Side-chain swaps in an antibody Fv modelled against the mouse class II M alpha chain

The antibody Fv covered a patch of β-strands and adjoining loops on the Ig-like C1-type domain of the mouse class II histocompatibility antigen M alpha chain. All structures and binding outcomes described here were computed, not measured.

Target sequence: PKLEGQIPVSRGLSVAEVFTLKPLEFGKPNTLVCFISNLFPPTLTVNWQLHSAPVEGASPTSISAVDGLTFQAFSYLNFTPEPFDLYSCTVTHEIDRYTAIA

Starting Fv: VH: EVQLVESGGGLVQPGRSLRLSCTASGFTFSNRFMSWVRQAPGKGLEWVAEIRNKDLNYHTEYAESVKGRFTISRDDSKSIVYLQMNSLRTEDTALYYCTRGPIVFVPGRGIKPLGMDVWGKGTTVTVSS VL: DIQMTQSPSSVSASVGDRVTITCRASQSISFYLNWYQQKPGKAPKLLIYAASLLESGVPSRFSGSGSGTDFTLTISSLQPEDFASYFCQQDYDDPKTFGGGTKVEME

Residues are numbered sequentially along each chain. In the starting model, heavy-chain CDR-H3 paired with the backbone of target Thr99 and Ile101, while light-chain CDR-L2 lay against target His51, Ser52 and Leu86. Each round was built on and compared with the baseline, the best design up to that point.

Round 1. Heavy-chain I103Y, F105V and P107Y together were predicted to be severely damaging. The original residues had paired with the target backbone and covered target Leu13, Val15, Ala16, Tyr98 and Ala100 to Ala102. The variant could not be placed reliably. Disrupted hydrophobic packing was a plausible cause, but no single swap could be blamed.

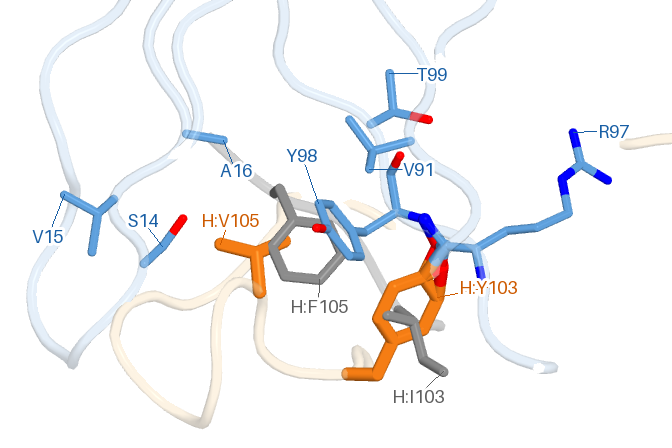
Heavy-chain F105V and I103Y near target Val15, Ala16 and Tyr98, with the old binder laid onto the new pose (old side chains gray, new ones orange, target residues blue). These views use one predicted model apiece and draw its polar contacts as dashes; the text goes by what most predictions agree on, which may be fewer bonds.

Round 2. Heavy-chain K112R with light-chain F31I and P95T ranked about level with the baseline and was not kept. Of these positions, only light-chain 31 reached the target, grazing its Ile101 as phenylalanine and its Leu86 as isoleucine. CDR-H3 gained packing on target Leu13, while CDR-L2 contacts with target His51 and Ser52 were rearranged.

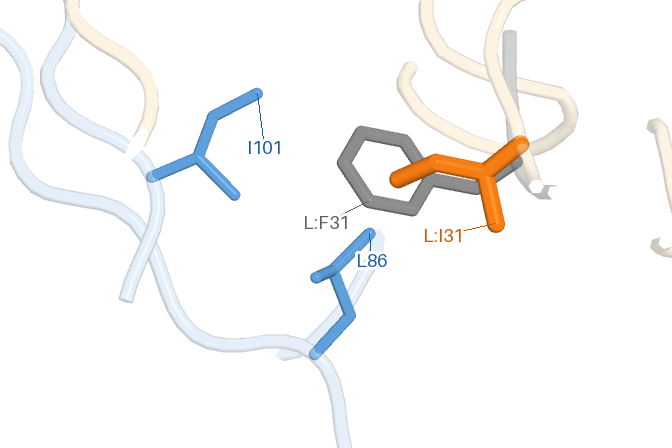
Light-chain F31I beside target Leu86 and Ile101.

Round 3. Light-chain P95T alone was predicted to be neutral, and the baseline stood. Neither proline nor threonine at this CDR-L3 position made lasting contact with the target. Heavy-chain Phe105 gained packing on target Leu13, to no evident advantage.

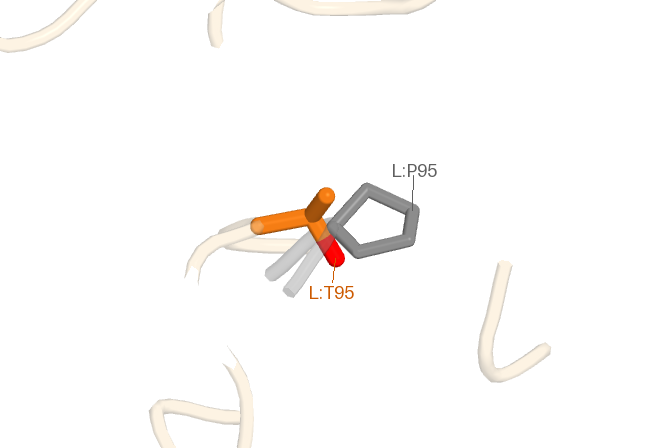
Light-chain P95T, with no target residue near enough to be drawn.

Round 4. Heavy-chain P107R and light-chain S52T were predicted to be tolerated, without gain, and were not retained. The proline had rested on target Ile101 and Ala102; arginine lay against target Phe19 and Ala102 and paired its backbone with that of Ile101. Threonine preserved the serine's hydrogen bond to target His51 but lost the backbone pairing with target Ser52. Heavy-chain Arg32 also formed a salt bridge with target Asp96.

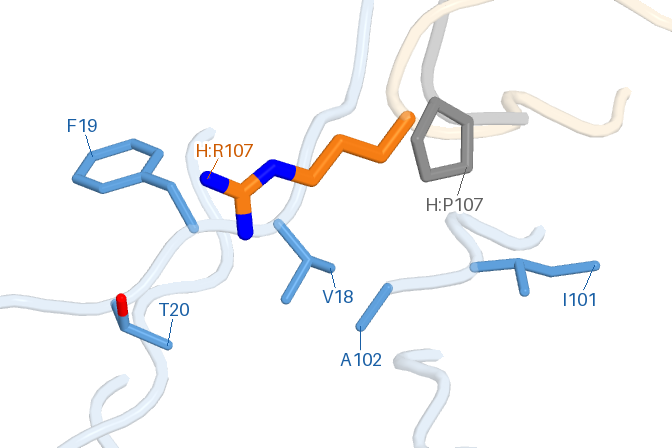
Heavy-chain P107R near target Phe19, Ile101 and Ala102.

Round 5. Heavy-chain R32Y, P107R and K112S ranked far worse. No dependable binding geometry emerged. Heavy-chain Arg32 had only brushed target Asp96 and Arg97, and heavy-chain Lys112 had lacked a steady partner. Since P107R had been tolerated in round 4, suspicion fell on the other swaps or the combination, perhaps through loss of positive charge near target Asp96.

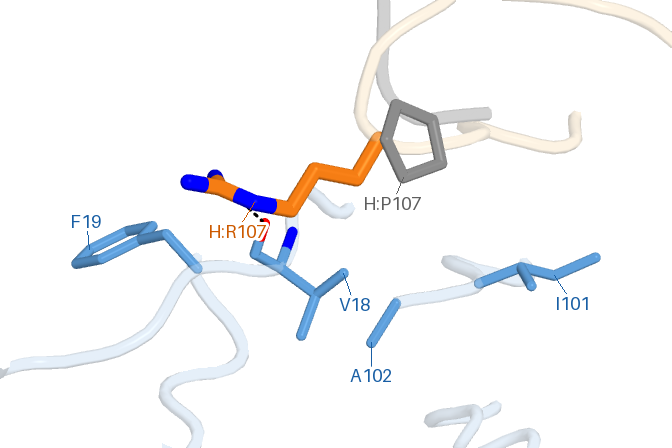
Heavy-chain P107R with target Val18, Phe19, Ile101 and Ala102.

Round 6. Heavy-chain I103L and light-chain S52T left predicted affinity essentially unchanged and were not adopted. Like isoleucine, leucine sat against target Leu13 and Tyr98 and paired with the backbone of Thr99. Threonine reproduced the serine's contacts with target His51 and Ser52. These conservative swaps apparently preserved the relevant chemistry, an aliphatic group at one site and a hydroxyl at the other.

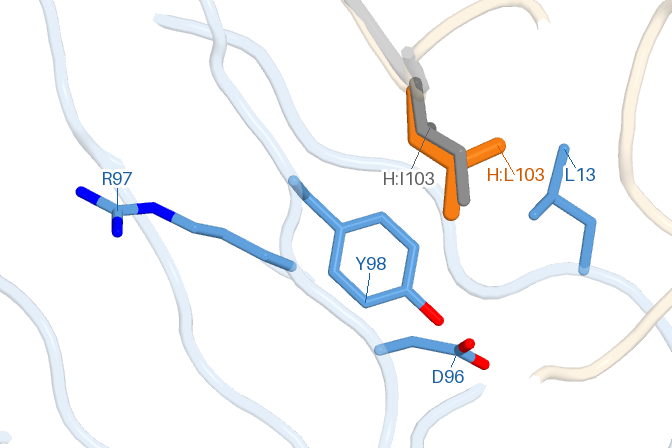
Heavy-chain I103L beside target Leu13 and Tyr98.

Round 7. With heavy-chain P102T and light-chain Y92D and P95T, predicted affinity was higher, and all three entered the baseline. None of these CDR3 positions steadily touched the target before or after. Elsewhere, light-chain Ser56 gained packing on target Arg97, and heavy-chain Thr28 lost its hydrogen bond to target Asp96. The contacts did not explain the gain. P95T alone had been neutral, which suggested a role for the other swaps or the combination, possibly through loop conformation.

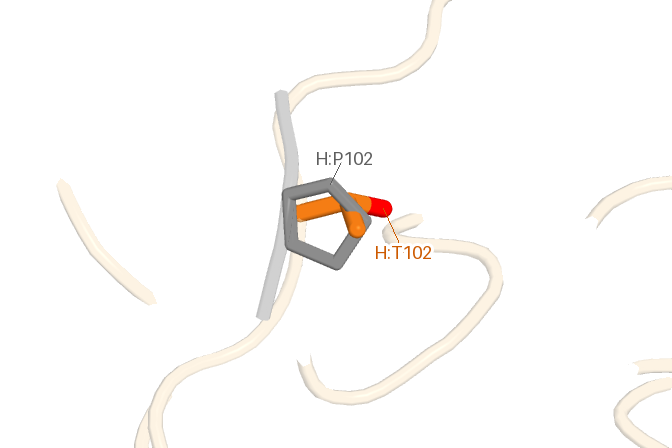
Heavy-chain P102T, with no target residue within drawing range.

Round 8. Heavy-chain I111P and K112R were predicted to be slightly beneficial and were carried forward. Isoleucine had only skimmed target Leu13, whereas proline settled against it. Arginine, like the lysine it replaced, found no steady partner. The proline ring may have stiffened CDR-H3 while adding nonpolar contact, although its effect was not isolated.

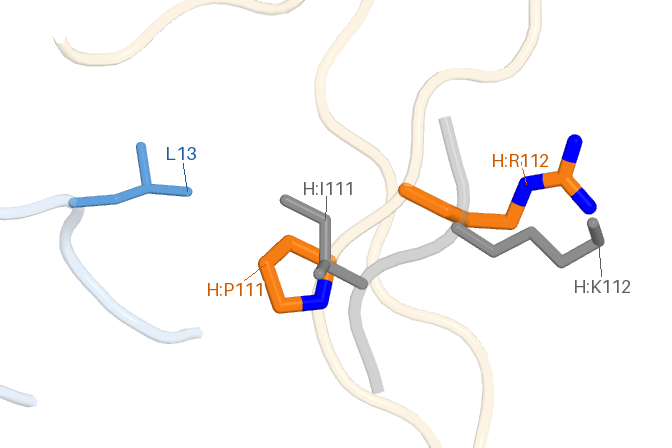
Heavy-chain I111P and K112R with target Leu13.

Round 9. Light-chain L53N lowered predicted affinity. This CDR-L2 leucine had spanned target Gln49, His51, Leu86, Ser88 and Ile101. Asparagine exchanged that packing for hydrogen bonds to target Gln49 and Ser88, and neighbouring light-chain Ser52 lost its hydrogen bond to target His51. The new polar contacts seemingly could not compensate for uncovering a partly hydrophobic patch.

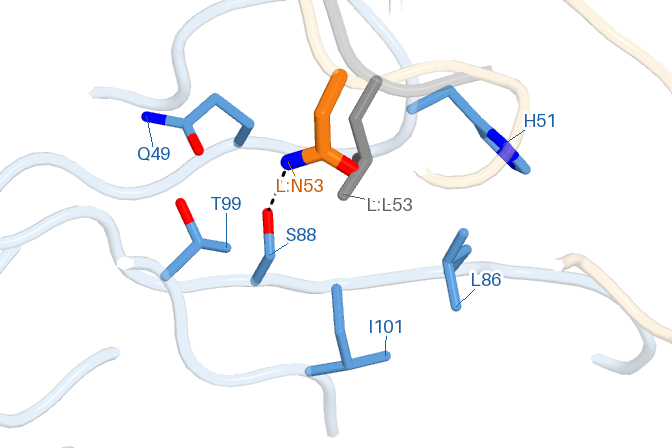
Light-chain L53N among target Gln49, His51, Leu86, Ser88 and Ile101.

Round 10. Heavy-chain V104H was predicted to be strongly deleterious. Valine had leaned on target Ile101 from the middle of the backbone-paired stretch of CDR-H3, and the histidine variant had no convincing placement. A small, β-branched side chain favors strand geometry and probably fitted this site better than a larger, polar ring.

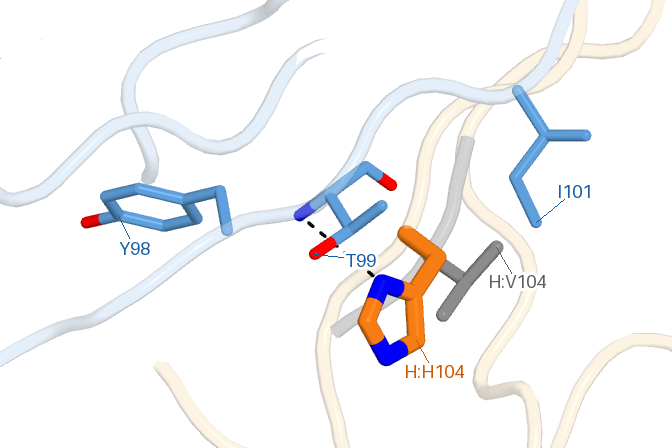
Heavy-chain V104H near target Tyr98, Thr99 and Ile101.

Round 11. Heavy-chain N31H was predicted to be harmless but no improvement, so the baseline was unchanged. Histidine kept the asparagine's contact with target Leu13, reached Gly12 and hydrogen-bonded to the backbone of Arg11. Added CDR-H1 contacts with this target loop appeared to count for little.

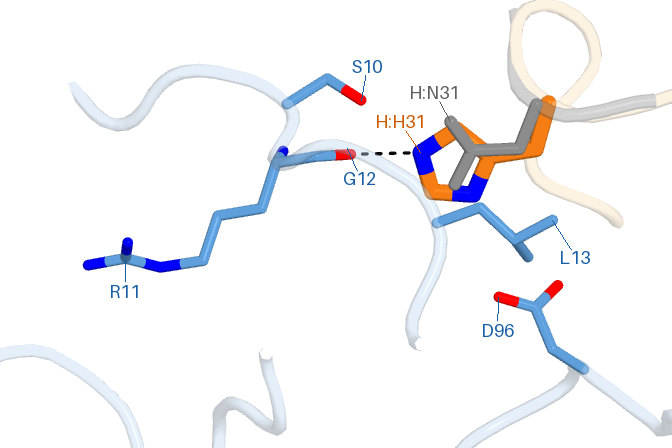
Heavy-chain N31H beside target Arg11, Gly12 and Leu13.

Round 12. Heavy-chain F105Y ranked worse. Tyrosine retained the phenylalanine's backbone pairing and its packing against target Val15, Ala16, Tyr98 and Ala100, and added a hydrogen bond to the backbone of target Ser14. Heavy-chain Asn31 meanwhile shifted from target Leu13 to Arg11. Placing a hydroxyl in this largely nonpolar site may have cost more in desolvation than the new bond returned.

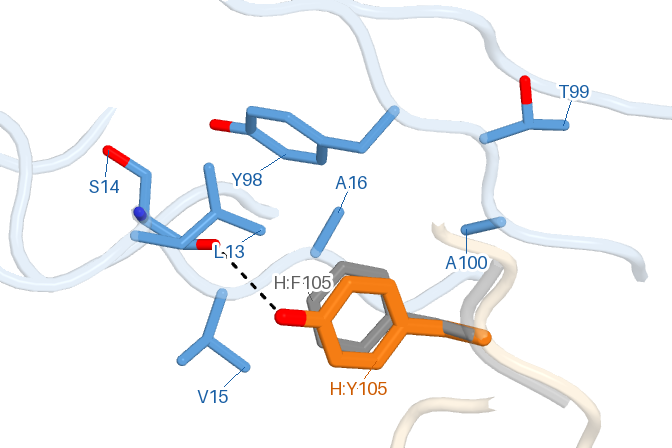
Heavy-chain F105Y among target Ser14, Val15, Ala16, Tyr98 and Ala100.

Round 13. Combining heavy-chain P107V with light-chain L54Y was predicted to be very harmful. The proline had contacted target Ile101, and the leucine had touched target Ser52 while its backbone bonded to target Gln49. The new complex was too uncertain to interpret. Either a loosened CDR-H3 or extra bulk in CDR-L2 could have been responsible.

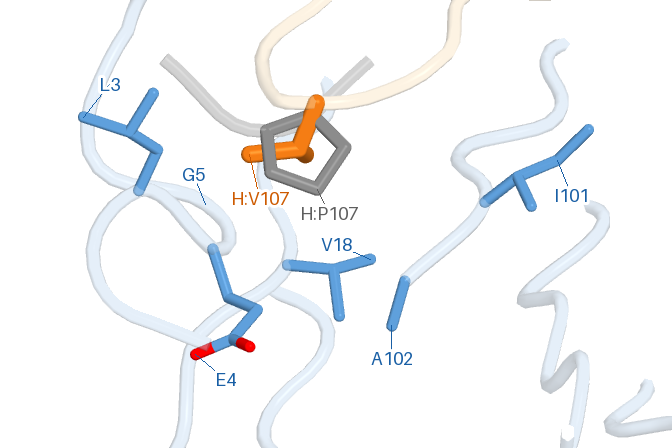
Heavy-chain P107V near target Val18, Ile101 and Ala102.

Round 14. After heavy-chain V104M and light-chain A50L, predicted affinity was far lower. Methionine lay on target Thr99 instead of Ile101, which the new leucine now contacted more fully than alanine had. Light-chain Tyr49 lost its packing and hydrogen bond with target Thr99, and light-chain Ser52 lost its bond to target His51. The larger side chains may have jointly crowded the region where both chains met the target.

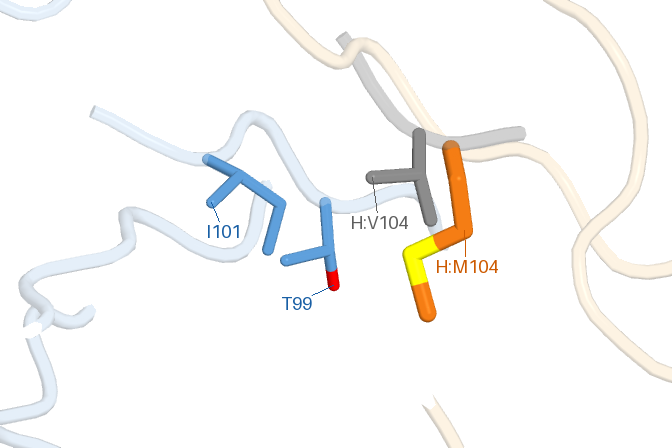
Heavy-chain V104M beside target Thr99 and Ile101.

Round 15. Light-chain S52L was predicted to be damaging. Leucine still touched target His51 and also reached Leu86, but gave up the serine's hydrogen bond to His51 and its backbone pairing with target Ser52. Adjacent light-chain Leu53 and Leu54 lost contacts too. Given the earlier tolerance of threonine, a small hydroxyl side chain seemed to help seat CDR-L2.

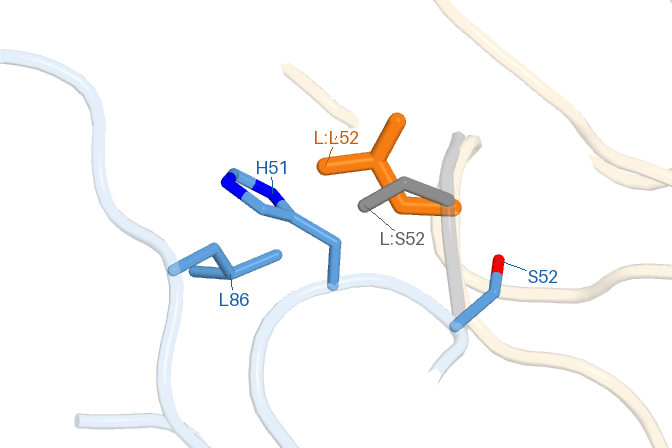
Light-chain S52L with target His51, Ser52 and Leu86.

Round 16. Light-chain F31Y ranked about the same and was not kept. Either aromatic ring rested on target Ile101, and the hydroxyl found no partner on the target. Some CDR-L2 contacts with target Gln49, Ser52 and Arg97 lapsed without a clear penalty.

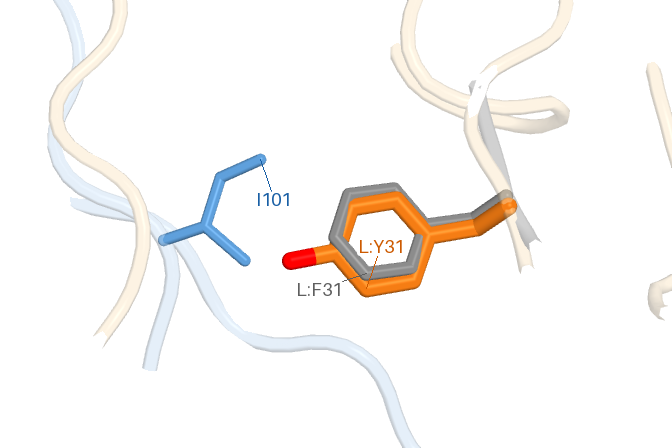
Light-chain F31Y next to target Ile101.

Round 17. Heavy-chain V104R with light-chain S52L and L53N was predicted to be highly deleterious. The replaced residues had engaged the target from His51 and Ser52 across to Ile101, and no trustworthy arrangement was found without them. Each light-chain swap had been unfavorable alone, and a long, charged arginine at the valine site probably added to the harm.

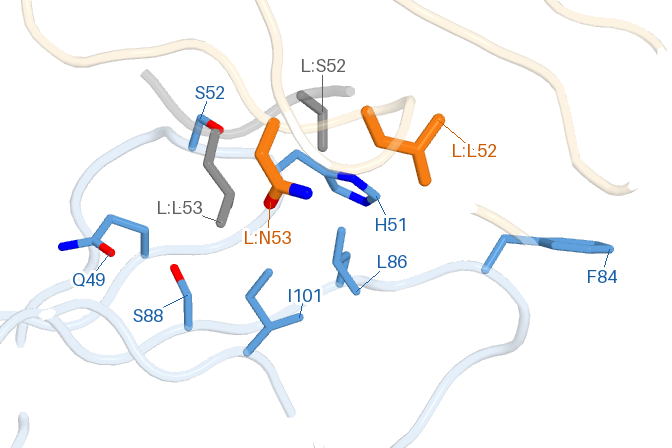
Light-chain L53N and S52L near target Gln49, His51, Ser52, Leu86 and Ser88.

Round 18. Light-chain S56Y was predicted to be slightly advantageous and joined the baseline. Both serine and tyrosine lay against target Arg97, so the partner did not change. The aromatic ring may have offered a broader surface to the long, cationic side chain.

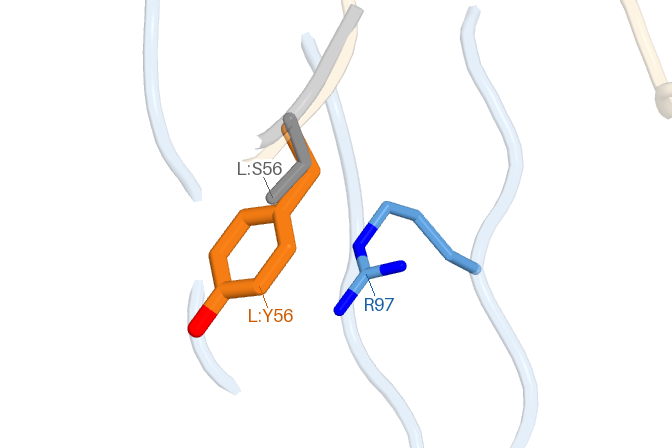
Light-chain S56Y beside target Arg97.

Round 19. Heavy-chain G26R and V104Y ranked far worse. The CDR-H1 glycine had made only glancing contact with target Ile95, while the valine had lain against target Ile101. The variant could not be positioned with confidence. Every design replacing heavy-chain Val104 had fared far worse, making the bulky tyrosine the likelier cause, although G26R was not tested alone.

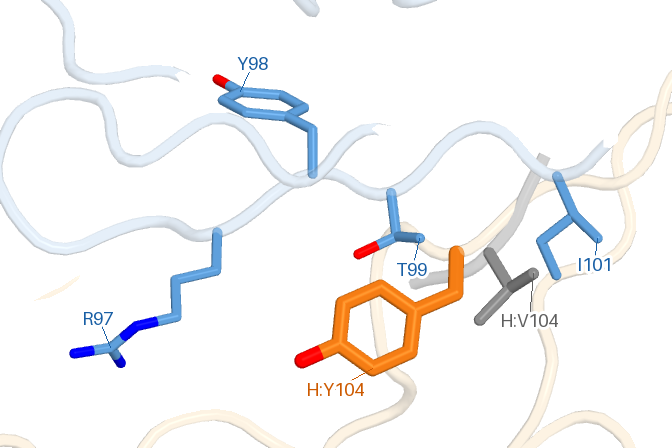
Heavy-chain V104Y near target Arg97, Tyr98, Thr99 and Ile101.

The best design overall came from round 18 and carried heavy-chain P102T, I111P and K112R with light-chain S56Y, Y92D and P95T. It ranked far better than the starting Fv, and its interface was predicted with moderate confidence.

Final Fv: VH: EVQLVESGGGLVQPGRSLRLSCTASGFTFSNRFMSWVRQAPGKGLEWVAEIRNKDLNYHTEYAESVKGRFTISRDDSKSIVYLQMNSLRTEDTALYYCTRGTIVFVPGRGPRPLGMDVWGKGTTVTVSS VL: DIQMTQSPSSVSASVGDRVTITCRASQSISFYLNWYQQKPGKAPKLLIYAASLLEYGVPSRFSGSGSGTDFTLTISSLQPEDFASYFCQQDDDDTKTFGGGTKVEME

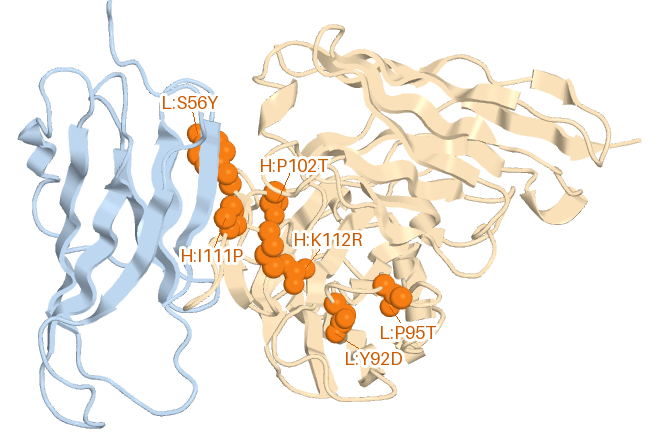
The final complex, with the target in pale blue, the binder in pale orange and side chains that differ from the start as orange spheres.

The predictions favored a CDR-H3 that paired with the backbone of target Thr99 and Ile101 and presented closely fitting nonpolar side chains. This meant isoleucine or leucine at heavy-chain 103, valine at heavy-chain 104, and phenylalanine at heavy-chain 105 against target Val15, Ala16, Tyr98 and Ala100. On the light-chain side, they favored serine or threonine at 52 for target His51, leucine at 53 over target Leu86 and Ile101 and, modestly, tyrosine at 56 against target Arg97, with light-chain Tyr49 left in place on target Thr99. The grouped CDR3 swaps of rounds 7 and 8 were also predicted to help, despite little direct contact. Changes to avoid were larger residues at heavy-chain 104, a hydroxyl on the ring at heavy-chain 105, leucine at light-chain 52, and trading the packing of light-chain Leu53 for hydrogen bonds.